The site on this eukaryotic RNA helicase poses a mixed chemical problem. Its helices and loops present tyrosines and prolines among lysines, arginines and acidic residues, so a binder has to cover nonpolar surface without stranding charged groups away from water. The binder here is a nanobody, with three variable loops (CDR1 to CDR3) on a supporting framework.

Target sequence: MAGTSERQRSGMASDEKLGRVTSDGLEPITSFDEMGLKDDVLRGIYQYGYEKPSAIQQRAVRSIIGGHDVIAQAQSGTGKTSMIALSVCHLVDTSYRDVQALILCPTRELAAQTEKLILGVGNFINIQVHACVGGKSVGEDIRKLEHGVHVVCGTPGRVFDMIKRRTLRTRAMKLLVLDESDEMLSRGFKDQIYDVYRYLPPELQVCLVSATLAHETLEMTKKFMTDPVRIPAQREI

Starting nanobody: QVQLVESGGGLVQAGGSLRLSCAASGFTGPIKVMAWYRQAPGKEREWVAAIVGLLGVLKYADSVKGRFTISRDNAKNTVYLQMNSLKPEDTAVYYCYVYAGSSYWGQGTQVTVSA

Structure prediction before any mutation:
Amino acid sequence: MAGTSERQRSGMASDEKLGRVTSDGLEPITSFDEMGLKDDVLRGIYQYGYEKPSAIQQRAVRSIIGGHDVIAQAQSGTGKTSMIALSVCHLVDTSYRDVQALILCPTRELAAQTEKLILGVGNFINIQVHACVGGKSVGEDIRKLEHGVHVVCGTPGRVFDMIKRRTLRTRAMKLLVLDESDEMLSRGFKDQIYDVYRYLPPELQVCLVSATLAHETLEMTKKFMTDPVRIPAQREI
Amino acid sequence: QVQLVESGGGLVQAGGSLRLSCAASGFTGPIKVMAWYRQAPGKEREWVAAIVGLLGVLKYADSVKGRFTISRDNAKNTVYLQMNSLKPEDTAVYYCYVYAGSSYWGQGTQVTVSA
Repeated sequence: MAGTSERQRSGMASDEKLGRVTSDGLEPITSFDEMGLKDDVLRGIYQYGYEKPSAIQQRAVRSIIGGHDVIAQAQSGTGKTSMIALSVCHLVDTSYRDVQALILCPTRELAAQTEKLILGVGNFINIQVHACVGGKSVGEDIRKLEHGVHVVCGTPGRVFDMIKRRTLRTRAMKLLVLDESDEMLSRGFKDQIYDVYRYLPPELQVCLVSATLAHETLEMTKKFMTDPVRIPAQREI
Repeated sequence: QVQLVESGGGLVQAGGSLRLSCAASGFTGPIKVMAWYRQAPGKEREWVAAIVGLLGVLKYADSVKGRFTISRDNAKNTVYLQMNSLKPEDTAVYYCYVYAGSSYWGQGTQVTVSA
């Protein structure tokens, strides 16, 4: 007899063709302690030297750690990389060595910066991170990925190459972060981003971070996301 | 009430083909994910193929890409899995999965691929 079971997954609410959800009416959360972060992630935040969340963190972190798809409009220097790091450290379960979060970046410098920050914030949870970037030894990527890490950050071409080689296993991935999405698209990474996405499991949370939301970026959000929470750029300067 | 009715499983020789069907009924809201998972003896359940979102993005596990094709008939809320070039390692119970506000699973249908 075909059985039907009702199980709670992801927490995604029912959606329709209404377009984007914005957080304009949500109050910012001004303390890391009030965001619902795991205790050891909070310890890592304060040990790393953070005292108060930046404006983008105040508006976005709760939605990301709550499992929602998020569109965050943010420029460099606004705390976007630490927003990603905090959220990834919260969402990853370090009790097992499967890659669970994938962060795509337009440059190897941003991927390395992101790796360093996640390692720092995640010090008390023993998070393992590897930056897969072009211009570095493929053999080193292979060795690190075969050892096992919780998080990969990298440029789309190298990441896709590691997926195709079956060195980067995708079956446990639950979070995709597209950092500086307008820049990745302007560099011609569109097809590689789509190819990566198609290898990822169907129960996937997507977080997109971009300084601008050009038409091509918005079309990508429609394909990858369900009822995203939109965090607009800082309104007042 | 929600029902997922699977069909099309069976025994087939390596290199052969099967087509699985899953008819979904009783949903009151939009179906966001329609997928096939499988579980071989002694292994964890794993996803095989999926149709995700309103635009119907197709996803495939690496182990089946190029051999399996997922499709759906939206008018009938039915999802299909065409399995070609079957291998003994494809032997498993195949489960229909639907996400529509909650997760729903079928009872599973056995696929056995003999050498």

All structures and outcomes below are model predictions, untested by experiment. Numbering runs sequentially along each chain and follows no antibody scheme. Target residues are labelled as such, and all others belong to the nanobody.

## Variant 1: position 59

With p.Lys59Glu in place, the target is predicted to be engaged far worse than by the starting design. Lys59, in CDR2, lies against target Tyr197 and Arg198 and hydrogen bonds to the backbone of target Leu200 and Pro201. The variant cannot be placed reliably on the target, plausibly because glutamate cannot donate hydrogen bonds to backbone carbonyls. Lysine stays.

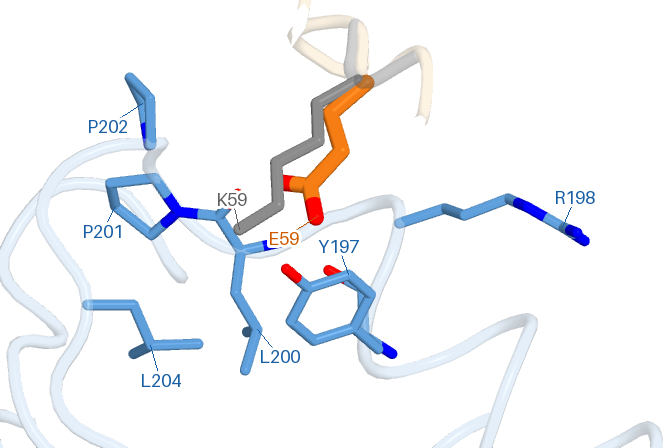
The p.Lys59Glu variant laid onto the earlier pose, with the old side chain gray, the new one orange, and target residues including Tyr197, Arg198, Leu200 and Pro201 blue. Dashes in these pictures mark polar contacts in a single prediction; the text follows the consensus of the predictions, so the two can differ.

## Variant 2: positions 58 and 59

Following p.Leu58Lys + p.Lys59Arg, the target is expected to be bound much more weakly than by the starting design. In CDR2, Leu58 only grazes target Arg198, while Lys59 reaches the target backbone. No dependable binding arrangement emerges, and both substitutions are dropped. Arginine keeps the charge but may have the wrong shape, although Lys58 could also be responsible.

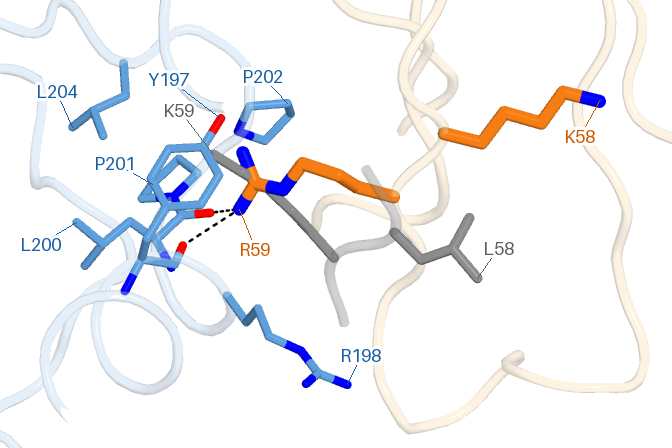
The p.Leu58Lys + p.Lys59Arg substitutions with target Tyr197, Arg198, Leu200 and Pro201.

## Variant 3: positions 52 and 104

Against the starting design, the p.Val52Asp + p.Tyr104His variant loses heavily on predicted affinity. Val52 in CDR2 rests on target Pro202, and Tyr104 in CDR3 brushes target Glu6. Where their replacements sit is uncertain. A carboxylate beside a nonpolar proline ring may be costly, but the two effects cannot be separated. Neither substitution is kept.

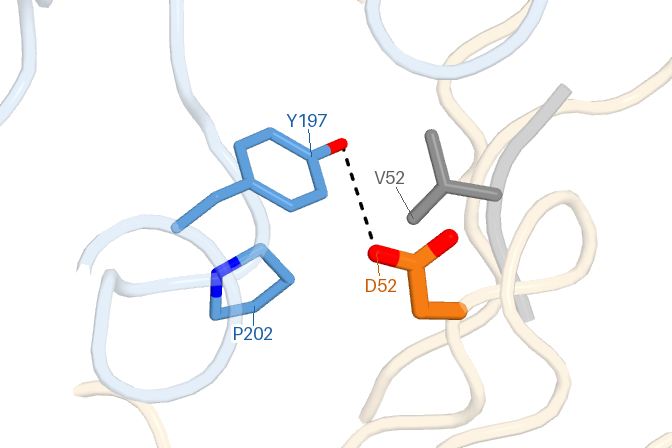
The p.Val52Asp substitution with target Tyr197 and Pro202.

## Variant 4: positions 33 and 57

With p.Val33Asp + p.Val57Asp in place, modelled binding is far worse than at the start. Val33 in CDR1 lightly touches target Pro202, and Val57 in CDR2 sits against target Tyr197 and Lys223. The variant yields no trustworthy complex and is discarded. Either aspartate may pay too much to shed water in these partly nonpolar surroundings.

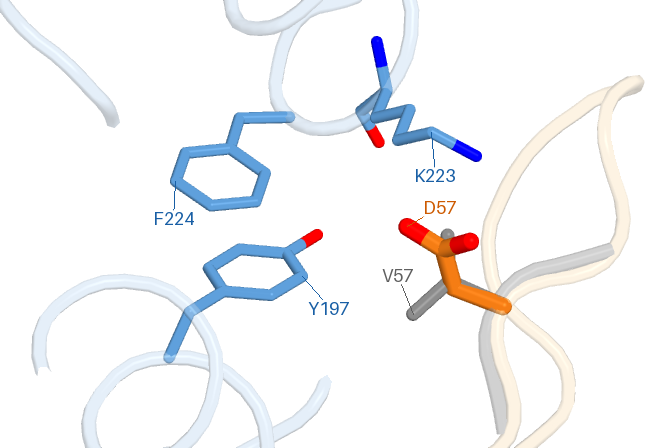
The p.Val57Asp substitution laid onto the earlier pose, with target Tyr197, Lys223 and Phe224.

## Variant 5: position 99

Following p.Tyr99Gln, the target is predicted to be bound about as well as by the starting design. Tyr99 in CDR3 contacts target Arg9 and Met12 and hydrogen bonds to the latter's backbone, whereas glutamine finds no lasting partner. The nanobody shifts, however. Lys32 gains a salt bridge to target Asp69 and a hydrogen bond to the backbone of target Leu204, while Lys59 bonds to that of target Tyr197. These gains may offset the loss. The starting design is retained.

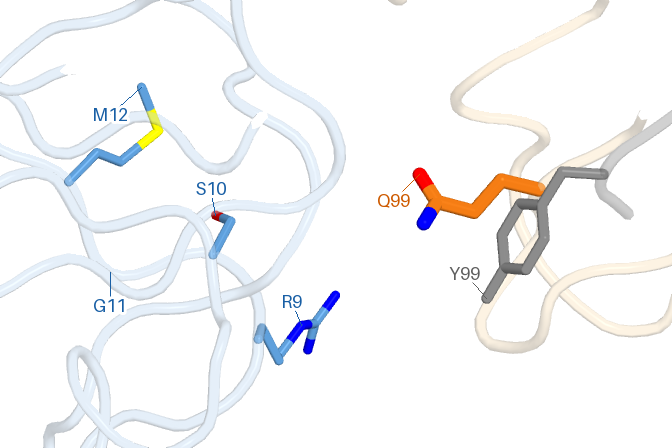
The p.Tyr99Gln substitution with target Arg9, Ser10, Gly11 and Met12.

## Variant 6: position 57

Against the starting design, the p.Val57Phe variant wins on predicted affinity. Phenylalanine keeps valine's contacts with target Tyr197 and Lys223 and also reaches target Tyr194 and Arg198, suggesting that its ring covers this helical surface more fully. As the nanobody moves, Lys59 gains a hydrogen bond to the backbone of target Tyr197, and Asp62 gains one to target Tyr199. Val52 loses its packing against target Pro202, as does Leu55 against target Lys223. This becomes the best design so far.

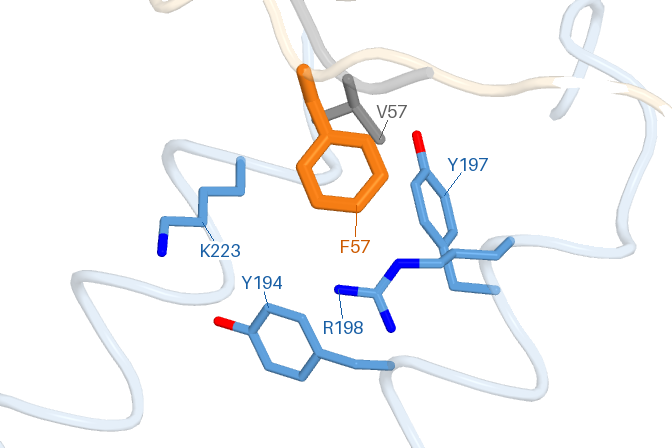
The p.Val57Phe substitution with target Tyr194, Tyr197, Arg198 and Lys223.

## Variant 7: positions 32 and 52

With p.Lys32Tyr + p.Val52Leu in place, the target is predicted to be engaged far worse than by the best design so far. Lys32 in CDR1 leans on target Thr226, and Val52 now just skims target Tyr197 and Lys223. The variant has no clear placement and is dropped. Lost charge or added bulk could be the cause.

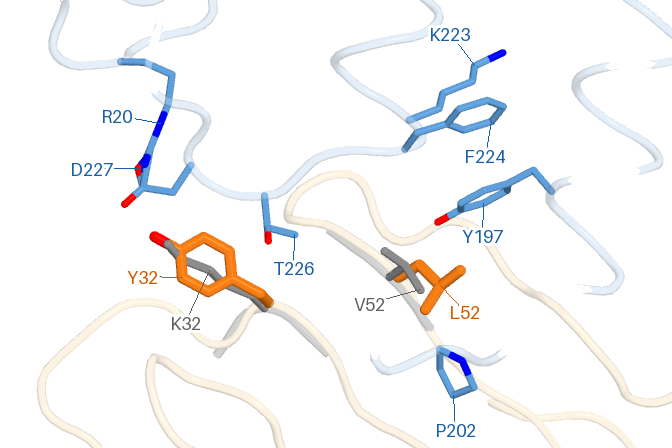
The p.Lys32Tyr + p.Val52Leu variant laid onto the earlier pose, with target Tyr197, Pro202, Lys223 and Thr226.

## Variant 8: position 54

Following p.Leu54Glu, the target is expected to be bound about as well as by the best design so far. Leu54 in CDR2 has no persistent contact, and glutamate only brushes target Met225, Thr226 and Asp227. The position seems exposed enough to tolerate a charge, but this variant is not adopted.

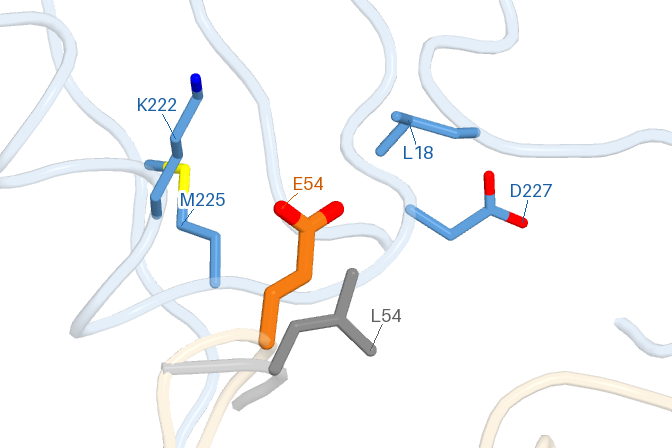
The p.Leu54Glu substitution with target Lys222, Met225 and Asp227, the old binder laid onto the new pose.

## Variant 9: positions 52 and 59

Against the best design so far, the p.Val52Leu + p.Lys59Arg variant loses badly on computed affinity. Val52 makes only glancing contacts, but Lys59 bonds to the backbone of target Tyr197, Leu200 and Pro201. The new contacts cannot be established, and the pair is discarded. Arginine's broad, flat tip may fit poorly here, though both substitutions have appeared in other losing pairs.

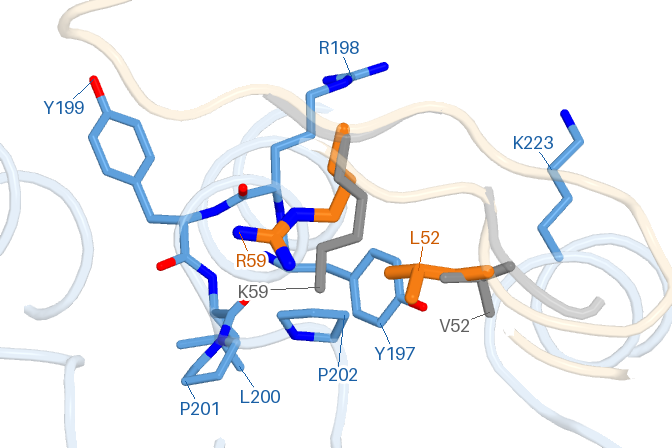
The p.Val52Leu + p.Lys59Arg variant laid onto the earlier pose, with target Tyr197 through Pro202 and Lys223.

## Variant 10: positions 33 and 54

With p.Val33Thr + p.Leu54Glu in place, the target is predicted to be engaged better than by the best design so far. Thr33 grazes target Pro202 just as valine does, while Glu54, unlike leucine, lightly meets target Lys222 and Thr226. The nanobody shifts, bringing Ala35 against target Pro202. Since Glu54 alone ties, Thr33 appears to matter, by itself or in combination, though its own contacts do not explain why. Both substitutions are carried forward.

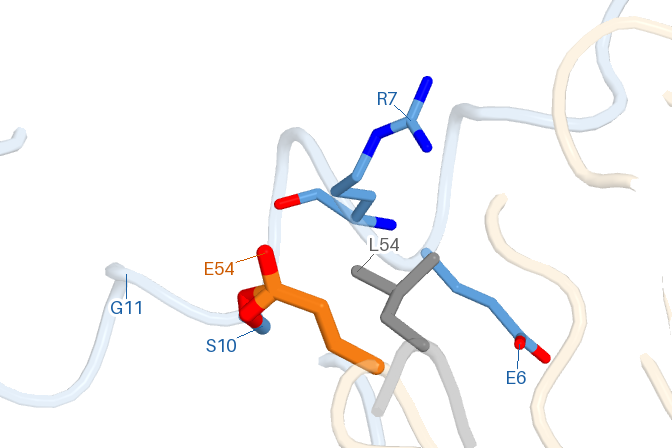
The p.Leu54Glu substitution with target Glu6, Arg7, Ser10 and Gly11.

## Variant 11: positions 30 and 59

Following p.Pro30Ile + p.Lys59Asp, binding is expected to be far weaker than for the best design so far. Pro30 in CDR1 rests against target Thr226, and Lys59 still bonds to the target backbone. No reliable complex results, and neither substitution is kept. The earlier loss with Glu59 makes aspartate a likely culprit, without clearing Ile30.

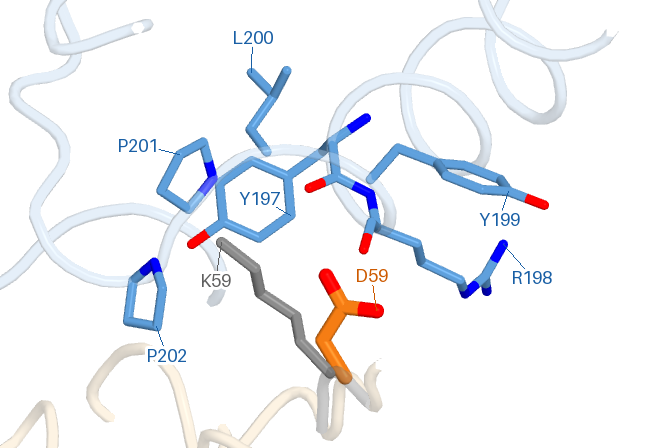
The p.Lys59Asp substitution laid onto the earlier pose, with target Tyr197 through Pro202.

## Variant 12: position 29

Against the best design so far, the p.Gly29Glu variant roughly ties on predicted affinity. Gly29 in CDR1 has no stable partner, whereas glutamate forms a salt bridge with target Arg20 in a shifted complex. An exposed ion pair often just repays the cost of displacing water, which may apply here. Glycine stays.

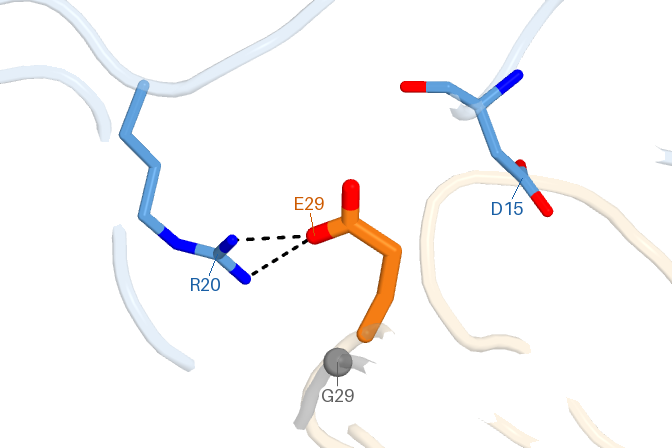
The p.Gly29Glu substitution with target Asp15 and Arg20, the old binder laid onto the new pose.

## Variant 13: position 103

With p.Ser103Lys in place, the target is predicted to be engaged worse than by the best design so far. Ser103 in CDR3 hydrogen bonds to target Glu203. With lysine, the nanobody moves and the side chain hardly meets that glutamate, despite their opposite charges. Length and geometry seem to outweigh charge, and serine is retained.

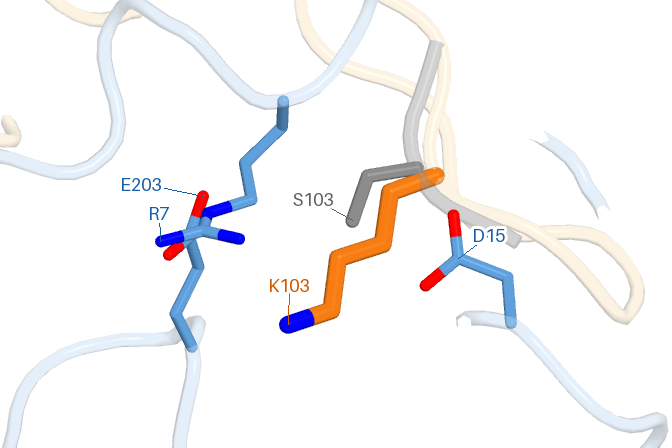
The p.Ser103Lys substitution with target Arg7, Asp15 and Glu203, the old binder laid onto the new pose.

## Variant 14: position 32

Following p.Lys32His, the target is expected to be bound far worse than by the best design so far. Lys32 now lies along target Thr226, forms a salt bridge with target Asp69 and bonds to the backbone of target Leu204. The histidine variant cannot be positioned with confidence. Shorter and mostly neutral, histidine probably cannot reproduce these interactions, and lysine stays.

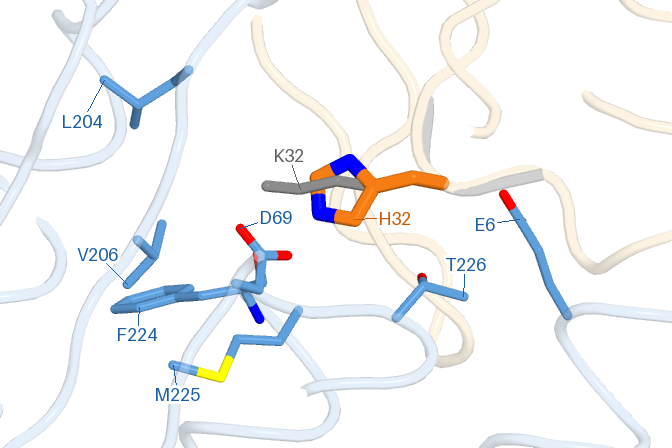
The p.Lys32His variant laid onto the earlier pose, with target Asp69, Leu204 and Thr226.

## Variant 15: position 50

Against the best design so far, the p.Ala50Thr variant loses by a wide margin on modelled affinity. Either residue at this CDR2 position contacts target Pro202, but threonine displaces the nanobody. Trp47 loses its contact with target Pro201, Lys59 loses its bond to that residue's backbone, and Tyr99 replaces Tyr97 against target Glu203. The branched side chain may act as a wedge in a tight space. Alanine is kept.

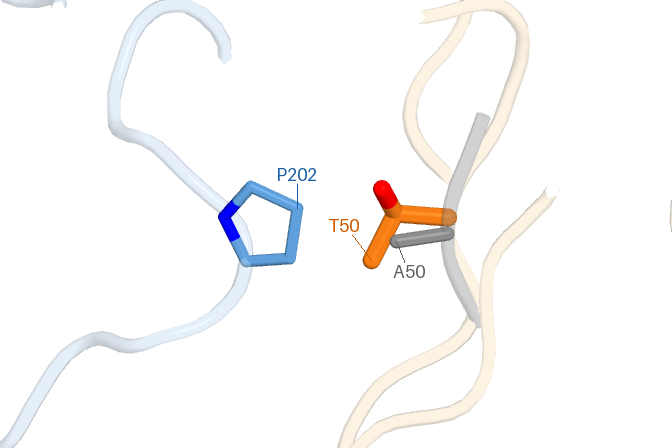
The p.Ala50Thr substitution with target Pro202.

## Variant 16: positions 35 and 59

With p.Ala35Glu + p.Lys59Pro in place, predicted binding falls far below that of the best design so far. Ala35 in CDR1 sits on target Pro202, and Lys59 bonds to the adjacent target backbone. The variant finds no convincing fit and is dropped. Glutamate may crowd the target proline, while Pro59 cannot donate hydrogen bonds, so either could be responsible.

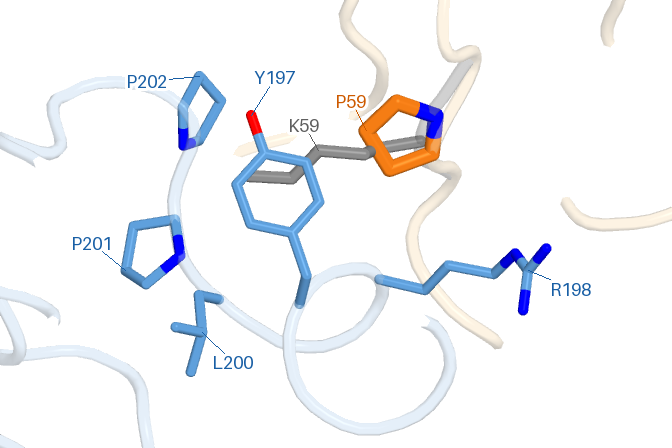
The p.Lys59Pro substitution laid onto the earlier pose, with target Tyr197, Arg198 and Leu200 through Pro202.

## Variant 17: position 99

Following p.Tyr99Gln, the target is predicted to be bound better than by the best design so far. Tyr99 by now only skims target Gly67, whereas glutamine hydrogen bonds to the backbone of target Glu203. In the shifted complex, Tyr37 also bonds to target Glu203, and Glu54 settles against target Lys222 with a hydrogen bond between their backbones. Lys59 gives up its bond to target Pro201. The substitution is kept, and its earlier tie suggests that its value depends on the intervening changes.

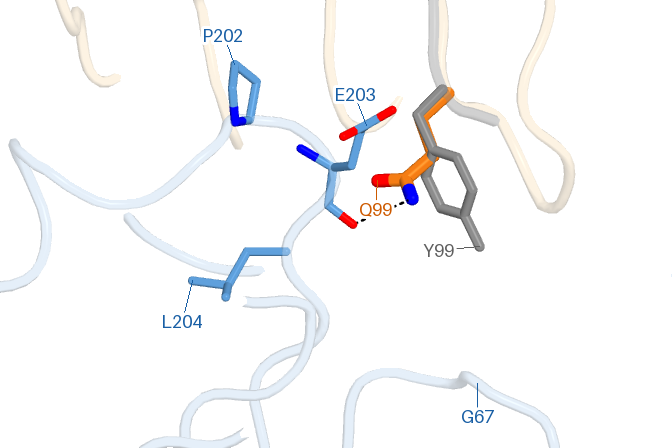
The p.Tyr99Gln substitution with target Gly67, Pro202, Glu203 and Leu204.

## What this target wants

The best design overall carries p.Val33Thr + p.Leu54Glu + p.Val57Phe + p.Tyr99Gln. Its interface is modelled with confidence, and its predicted binding is far better than that of the starting design.

Final nanobody: QVQLVESGGGLVQAGGSLRLSCAASGFTGPIKTMAWYRQAPGKEREWVAAIVGELGFLKYADSVKGRFTISRDNAKNTVYLQMNSLKPEDTAVYYCYVQAGSSYWGQGTQVTVSA

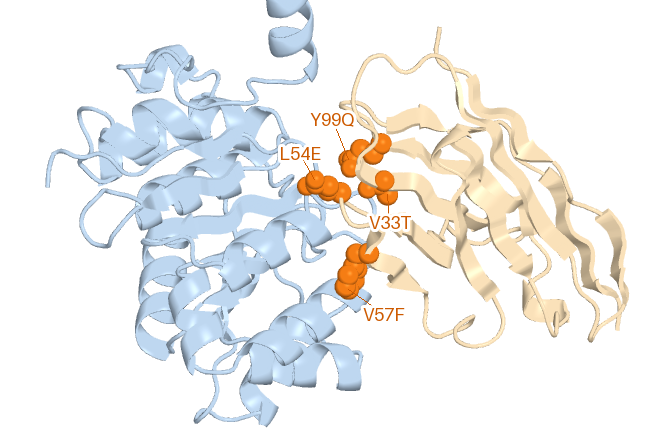
The whole final complex, with the target pale blue, the nanobody pale orange and the side chains that differ from the start as orange spheres.

The predictions favor a close, uncharged fit around target Pro202, with small residues at Thr33, Ala35 and Ala50 and framework aromatics at Tyr37 and Trp47. They also favor an aromatic ring at position 57, spanning target Tyr194, Tyr197, Arg198 and Lys223.

Polar contacts surround this core. Lysine is preferred at position 59 for the backbone of target Tyr197 and Leu200, and at position 32 for target Asp69 and the backbone of target Leu204. In this setting, Gln99 suits the backbone of target Glu203. Glu54 and Leu55 hydrogen bond through their own backbones, while framework Glu44 and Asp62 pair with target Arg171 and Tyr199, respectively.

The predictions argue against replacing either lysine, enlarging Ala50 or putting lysine at position 103. Acidic residues at positions 33, 35, 52 and 57 also look unfavorable, although that evidence comes only from paired substitutions. Overall, they favor side chains whose size and hydrogen bond geometry match the site, since an opposite charge alone does not ensure better predicted binding.